Scientist: The target is a retroviral-like aspartic protease family protein from Flammeovirgaceae: MSAKKADFSLKSDTTSYNTKETKILNKTGMPIIEGTLNGKKAYFLLDTGSSLSLLNSLDAKKYGFRLWKQKSISISGIGGRGSKLWEVIHADIKIGNKNIKGMINALNISGIEQFLRKKTKYRISGIIGSDVMQYHGFVVDYTEGKCIIKK

The starting design is a 79-residue minibinder: EEEEGFSLTDKDFDFLFENFRSLIREAEERIKKEGLSPKDYRSVLRELAREFFKKHGLEGKVSPEEFEIFVRLFASFAQ

This is the structural model for those sequences.
């Protein structure tokens, strides 16, 4: 294990209480992290290949966020397949002690959620993309198995 | 059973889960056989995944956004 920047030892006790970090939960593949969504435990896939962060639109009732306005134009130019992008309101997300802003879009990503549940034990409720990661300064440390949220 | 929507059935998931590693291996073999750079891996895997989804009737069951996320997920499990 490299760098123990206040992670442990006497001087680093604050790292075990450092709320701007969270553990990466899966051993292989794209990172999954834990947070809360409207006070309930929730899991998020970190995906730098996604320019737009997404909540799973089918989770609105379970977590108490609302699908507000359906956007009339698909973000990818999808023709006629029923892909419905929604604006989200009332989604209060925390990771560590950080309030996460920018999770304001939802799409049906149940296929991804179910595949990941079979491959891992985690039921994701959303995908955090580069928009949110850049805004909050996410740093994924694969060596230490953790995600740091700088802002 | 063949209801339209963006949902894969349990049978579809079992089939996909059983076969995605073959897509990974096939992409790796194409890279080697054609002398491609490792950085071409993602686009090769995308082509193979699209052909696989089309061949097995899965193309209409996922959104394009979900498809691209699947491709990234498959690539991440190549490690």
């Amino acid at each position: 294990m490299s760098a123990k920047k206040a992670d442990f030892s006497l001087k680093s006790d604050t790292t075990s209480y450092n709320t701007k970090e969270t553990k990466i939960l899966n051993k292989t593949g794209m990172p999954i992290i834990e947070g809360t969504l409207n006070g309930k435990k929730a899991y998020f896939l970190l995906d730098t290949g996604s320019s737009l962060s997404l909540l799973n639109s089918l989770d609105a009732k379970k977590y108490g966020f609302r699908l507000w306005k359906q956007k009339s134009i698909s973000i990818s130019g999808i023709g006629g397949r029923g892909s419905k992008l929604w604006e989200v309101i009332h989604a209060d997300i925390k990771i560590g002690n950080k309030n996460i802003k920018g999770m304001i879009n939802a799409l049906n990503i149940s296929g991804i959620e179910q595949f990941l549940r079979k491959k891992t034990k985690y039921r994701i409720s959303g995908i955090i993309g580069s928009d949110v990661m850049q805004y909050h300064g996410f740093v994924v440390d694969y060596t230490e198995g953790k995600c740091i949220i700088k802002k | 059973e063949e209801e339209e929507g963006f949902s894969l059935t349990d049978k579809d998931f079992d089939f996909l889960f059983e076969n995605f590693r073959s897509l990974i291996r096939e992409a790796e073999e194409r890279i080697k056989k054609e002398g491609l750079s490792p950085k071409d891996y993602r686009s090769v895997l995308r082509e193979l995944a699209r052909e696989f989804f089309k061949k097995h009737g899965l193309e209409g069951k996922v959104s394009p956004e979900e498809f691209e996320i699947f491709v990234r997920l498959f690539a991440s499990f190549a490690q």

What does the site look like?

Colleague: A target helix presents Ile112, Phe115, Lys118 and Lys119, beside strand residues including Asp47, Ile75 and Leu107. The binder meets them mainly with its first and third helices. All structures and binding effects here are computed, and none is measured.

Scientist: What does E66D+F70K+F77K do?

Colleague: Predicted affinity falls sharply. Binder Glu66 and Phe70 originally pack against target Ile112, and binder Phe77 against target Gly29 and Lys119. The variant has no reliable pose, but lysines plausibly suit this greasy, lysine-flanked surface poorly.

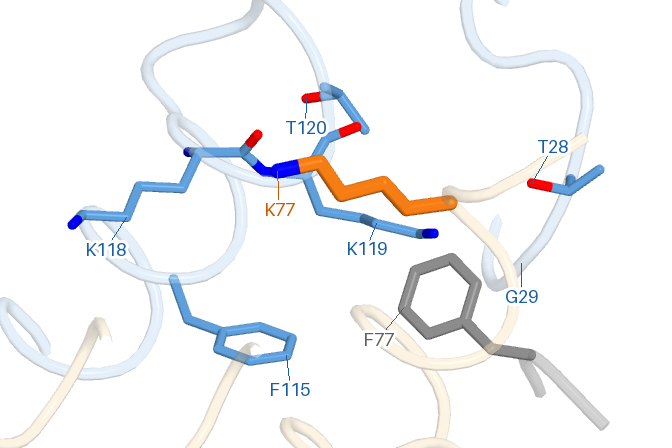
F77K overlaid on the earlier pose near target Gly29, Phe115 and Lys119, with the old side chain gray, the new orange and target residues blue. These views use one predicted model apiece and draw its polar contacts as dashes; only those that persist from model to model count as bonds in the text.

Scientist: And D10E+F70H+F77T?

Colleague: The calculation disfavors it. Binder His70 keeps target Ile112 but loses Gly111 and Phe115, while binder Thr77 only grazes target Phe115 and Glu10 grazes target Lys118. Reduced nonpolar cover is a likely cause.

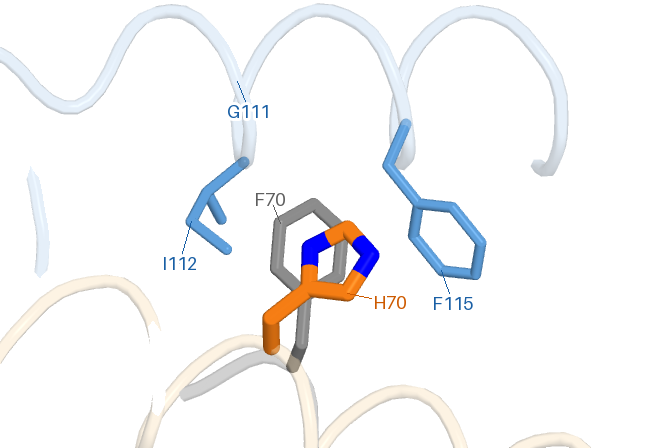
F70H beside target Gly111, Ile112 and Phe115.

Scientist: What about F13D+L73E?

Colleague: It is expected to reduce affinity greatly. Binder Phe13 lies against the target helix, and Leu73 sits among target Met30, Leu45, Ile112 and Leu116. No dependable pose emerges, though burying carboxylates there would probably be costly.

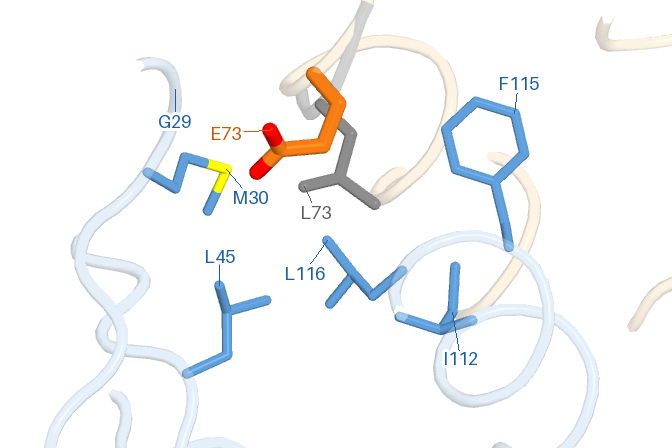
L73E overlaid on the earlier pose among target Met30, Leu45, Ile112 and Leu116.

Scientist: How does L16I+F70E fare?

Colleague: It is strongly disfavored by the calculation. Both original binder residues touch target Phe115, and the new pose is uncertain. Replacing a ring with a charge seems the harsher substitution, but neither appears alone.

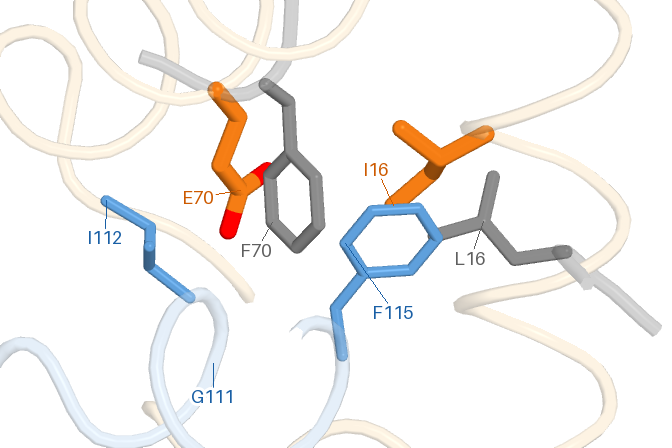
F70E and L16I near target Gly111, Ile112 and Phe115.

Scientist: And F20Q+R72K?

Colleague: Predicted affinity falls. Binder Phe20 rests on target Phe115, while Arg72 forms a salt bridge with target Asp47 and a hydrogen bond with Ser50. Lysine may not reproduce arginine's branched bonding, although the variant's placement is too uncertain to tell.

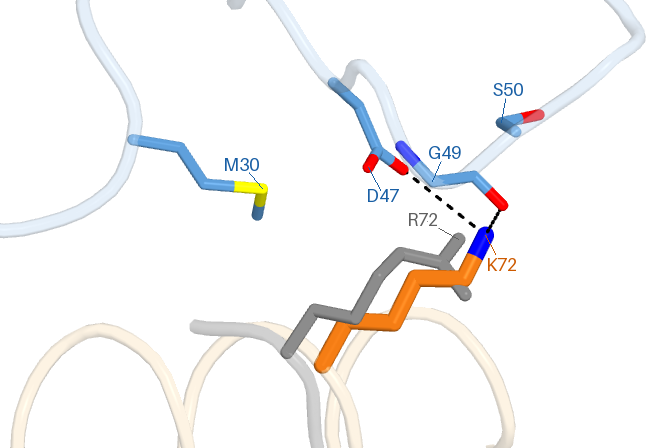
R72K near target Asp47, Gly49 and Ser50.

Scientist: What happens with E65D+E66D+L73F?

Colleague: The calculation disfavors it heavily, and offers no trustworthy pose. Binder Glu65 and Glu66 pack against nonpolar target residues, including Ile75 and Ile109 respectively. Shorter aspartates may lose that reach, and phenylalanine may crowd the space binder Leu73 fills.

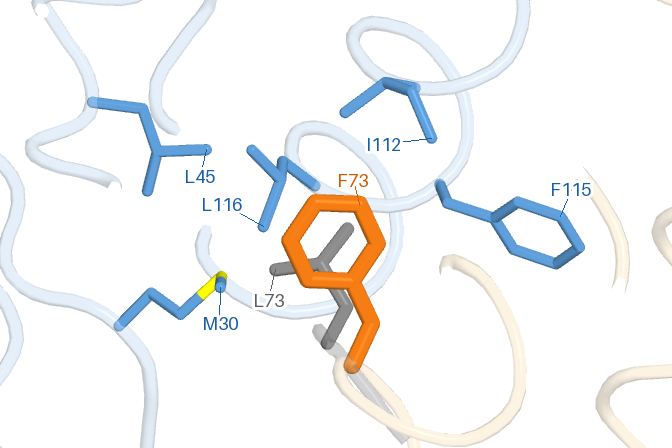
L73F among target Met30, Leu45, Ile112 and Leu116.

Scientist: Next is F6L+F17L+F74Q.

Colleague: That is expected to reduce affinity. Binder position 6 loses its packing on target Arg81 through Ser83. Binder Leu17 keeps target Phe115 but loses both lysines, and binder Gln74 merely brushes the ring that Phe74 packs against. Any of these losses could contribute.

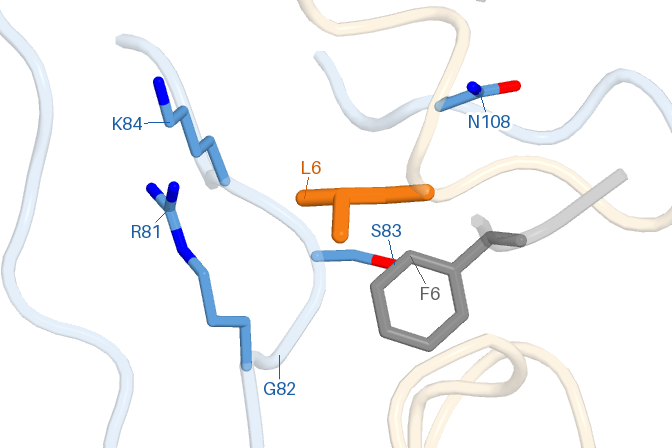
F6L near target Arg81, Gly82, Ser83 and Asn108.

Scientist: And P64S+E65I?

Colleague: Predicted affinity rises sharply, making this the running best. Binder Pro64 hardly touches the target, whereas Ser64 hydrogen-bonds to the backbone of target Ser76, including through its own backbone. Unlike proline, serine has an amide hydrogen to donate. Binder Ile65 keeps the glutamate's contacts with target Ile75 and Leu107, without the charge. Both substitutions plausibly help.

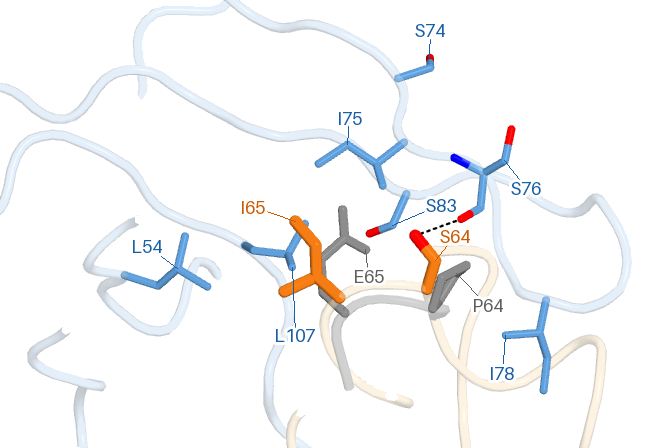
E65I and P64S beside target Ile75, Ser76 and Leu107.

Scientist: From there, what does D14E+I65F do?

Colleague: Predicted affinity is essentially unchanged, so the running best stays. Binder position 14 loses its salt bridge to target Lys118, and Phe65 trades target Ile75 for Leu52 while keeping Leu107. Both substitutions may be tolerated, or their effects may cancel.

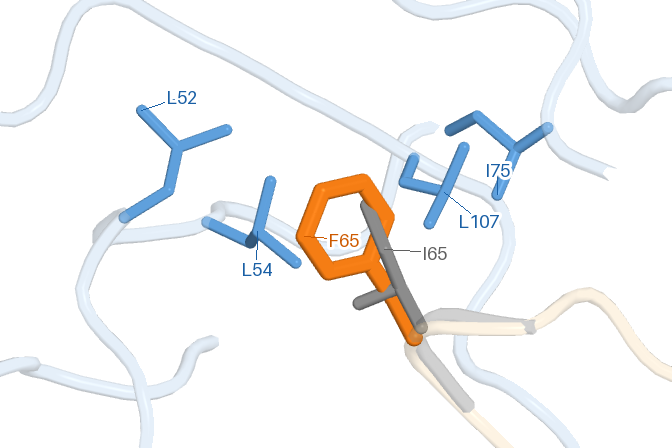
I65F near target Leu52, Ile75 and Leu107.

Scientist: What about E2K+E59Q+E66Y?

Colleague: It is strongly disfavored by the calculation. Binder Lys2 is peripheral, Gln59 still packs on target Ile78 and Gly79, and Tyr66 keeps its bonds to the target backbone. Binder Phe70 does lose target Gly111 and Ile112, perhaps displaced by tyrosine. Removing three negative charges near a lysine-rich target might also hurt.

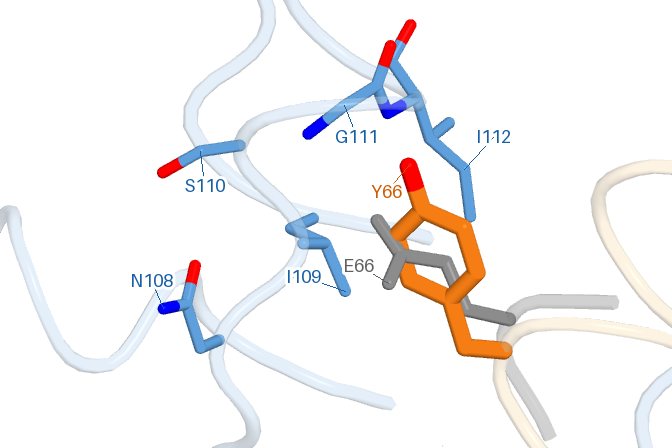
E66Y beside target Ile109, Gly111 and Ile112.

Scientist: And G5Y+R72Q?

Colleague: Predicted affinity drops. Binder Tyr5 just brushes target Arg81. Binder Gln72 packs against target Met30 and Gly49, but arginine's salt bridge to Asp47 and hydrogen bonds to Gly49 and Ser50 are gone, which is the likelier cause.

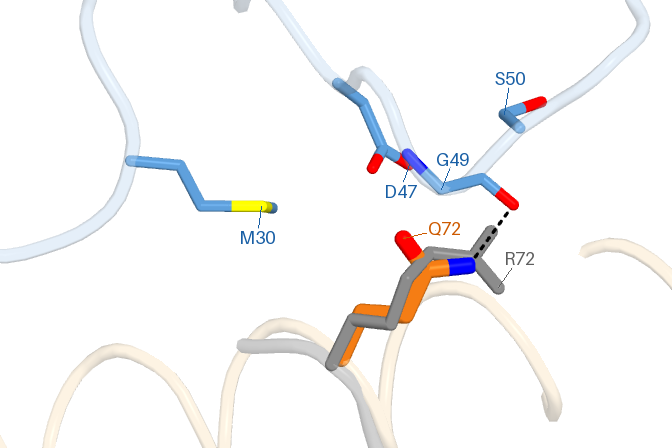
R72Q near target Met30, Asp47, Gly49 and Ser50.

Scientist: How about E3V+F6P?

Colleague: It is expected to enhance affinity and becomes the running best. Binder Val3 only skims the target around Arg81, and Pro6 gives up phenylalanine's contacts there, while binder Glu4 gains a hydrogen bond to target Asn108. The contacts don't readily explain the gain.

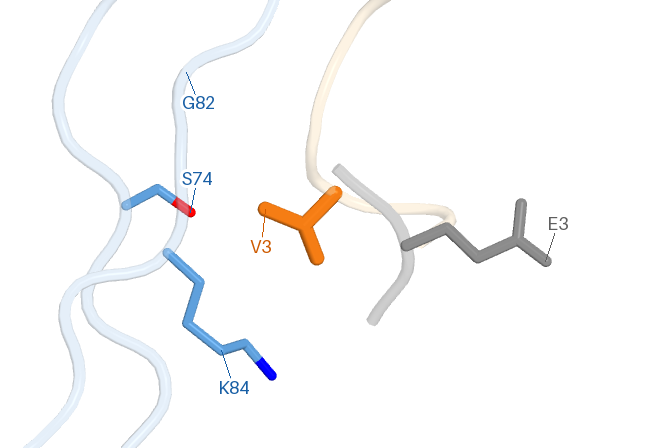
E3V near target Ser74, Gly82 and Lys84, with the old binder overlaid on the new pose.

Scientist: What comes of E59S+S63Y?

Colleague: Predicted affinity falls steeply. Binder Ser59 loses the glutamate's packing on target Ile78 and Gly79. Binder Tyr63 reaches target Gly80, where serine only lightly touches the nearby strands. The pose shifts, suggesting that this loop needs reach at 59, a small residue at 63, or both.

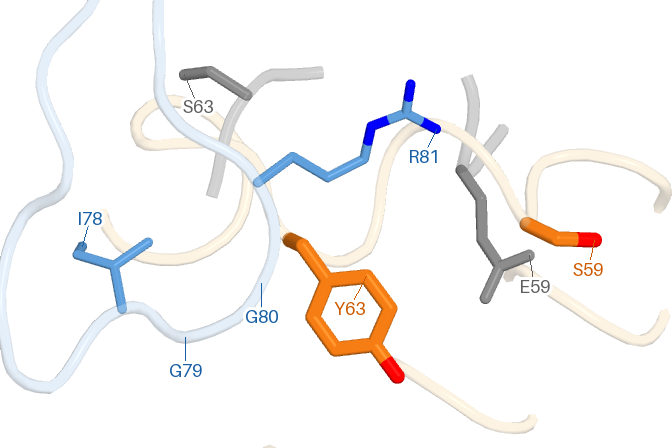
S63Y and E59S near target Ile78 through Arg81, with the old binder overlaid on the new pose.

Scientist: And E4Q+F17D+E66F?

Colleague: It is expected to reduce affinity greatly. Binder Gln4 loses hydrogen bonds to target Lys84 and Asn108. Binder Asp17 pairs with target Lys119 but gives up Phe115, and binder Phe66 loses target Ile109 and the bond to Gly111. One new salt bridge apparently cannot offset these losses.

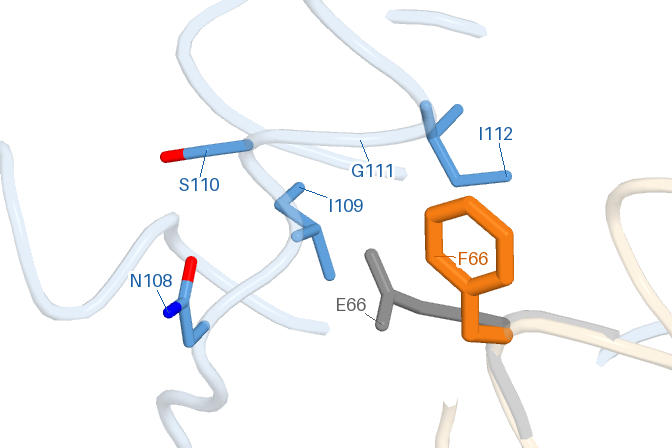
E66F near target Ile109, Gly111 and Ile112.

Scientist: What about S7Q+F13I+F17L?

Colleague: The calculation favors it, so it becomes the running best. Binder Gln7 remains peripheral, while Ile13 and Leu17 both keep target Phe115. Ile13 no longer packs on target Lys118, which gains a salt bridge from binder Asp10, perhaps because there is more room. F17L also appears in an earlier, disfavored variant, so it cannot take the credit alone.

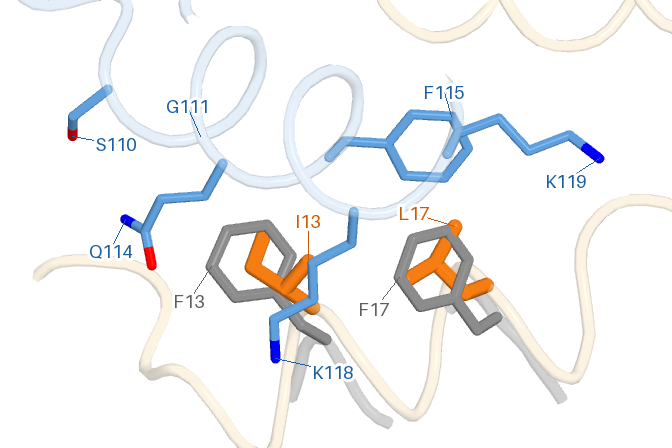
F13I and F17L beside target Gln114, Phe115, Lys118 and Lys119.

Scientist: And G60R+Q79M?

Colleague: Predicted affinity holds about level, and the running best stays. Binder Arg60, like glycine, only grazes target Arg81, and Met79 makes no lasting contact. Gains elsewhere at target Arg81 may balance lost packing on target Ile78.

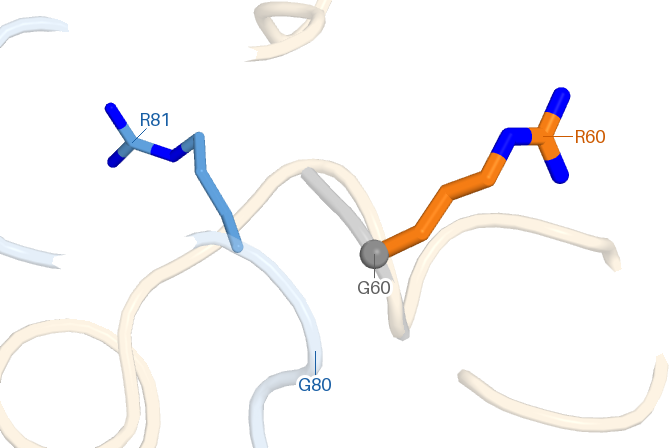
G60R near target Gly80 and Arg81.

Scientist: Which design is best overall?

Colleague: The one carrying E3V+F6P+S7Q+F13I+F17L+P64S+E65I, strongly favored over the start and with a confidently predicted interface: EEVEGPQLTDKDIDFLLENFRSLIREAEERIKKEGLSPKDYRSVLRELAREFFKKHGLEGKVSSIEFEIFVRLFASFAQ

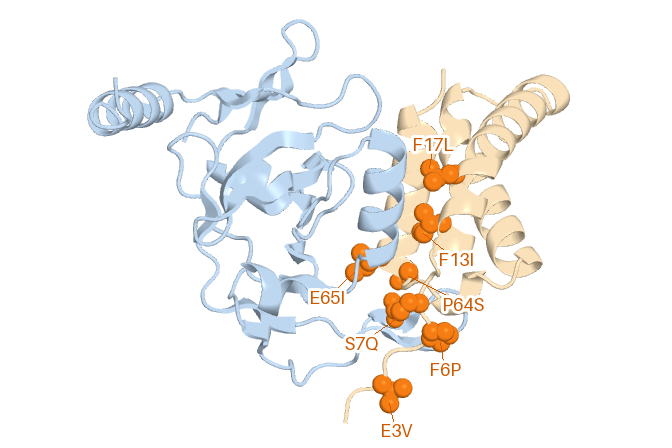
The final complex, with the target pale blue, the binder pale orange and side chains differing from the start as orange spheres.

Scientist: So what does this target want from a binder?

Colleague: The predictions favor nonpolar binder residues at 13, 16, 17, 20, 70, 74 and 77 around target Phe115, with aliphatic side chains sufficient at 13 and 17. They favor binder Leu73 and Ile69 against target Ile112, a hydrophobe at 65 against target Leu107, and binder packing around target Ile78.

The favored polar anchors are binder Arg72 at target Asp47, Ser64 at the backbone of target Ser76, Glu66 at the backbone of target Gly111, and Asp10 and Asp14 at target Lys118.

The calculation disfavors variants that put charges into the nonpolar core, replace binder Arg72, shorten Glu66 or make it aromatic, or enlarge Ser63 or Leu73. Since these substitutions all come in combinations, each individual preference remains an inference.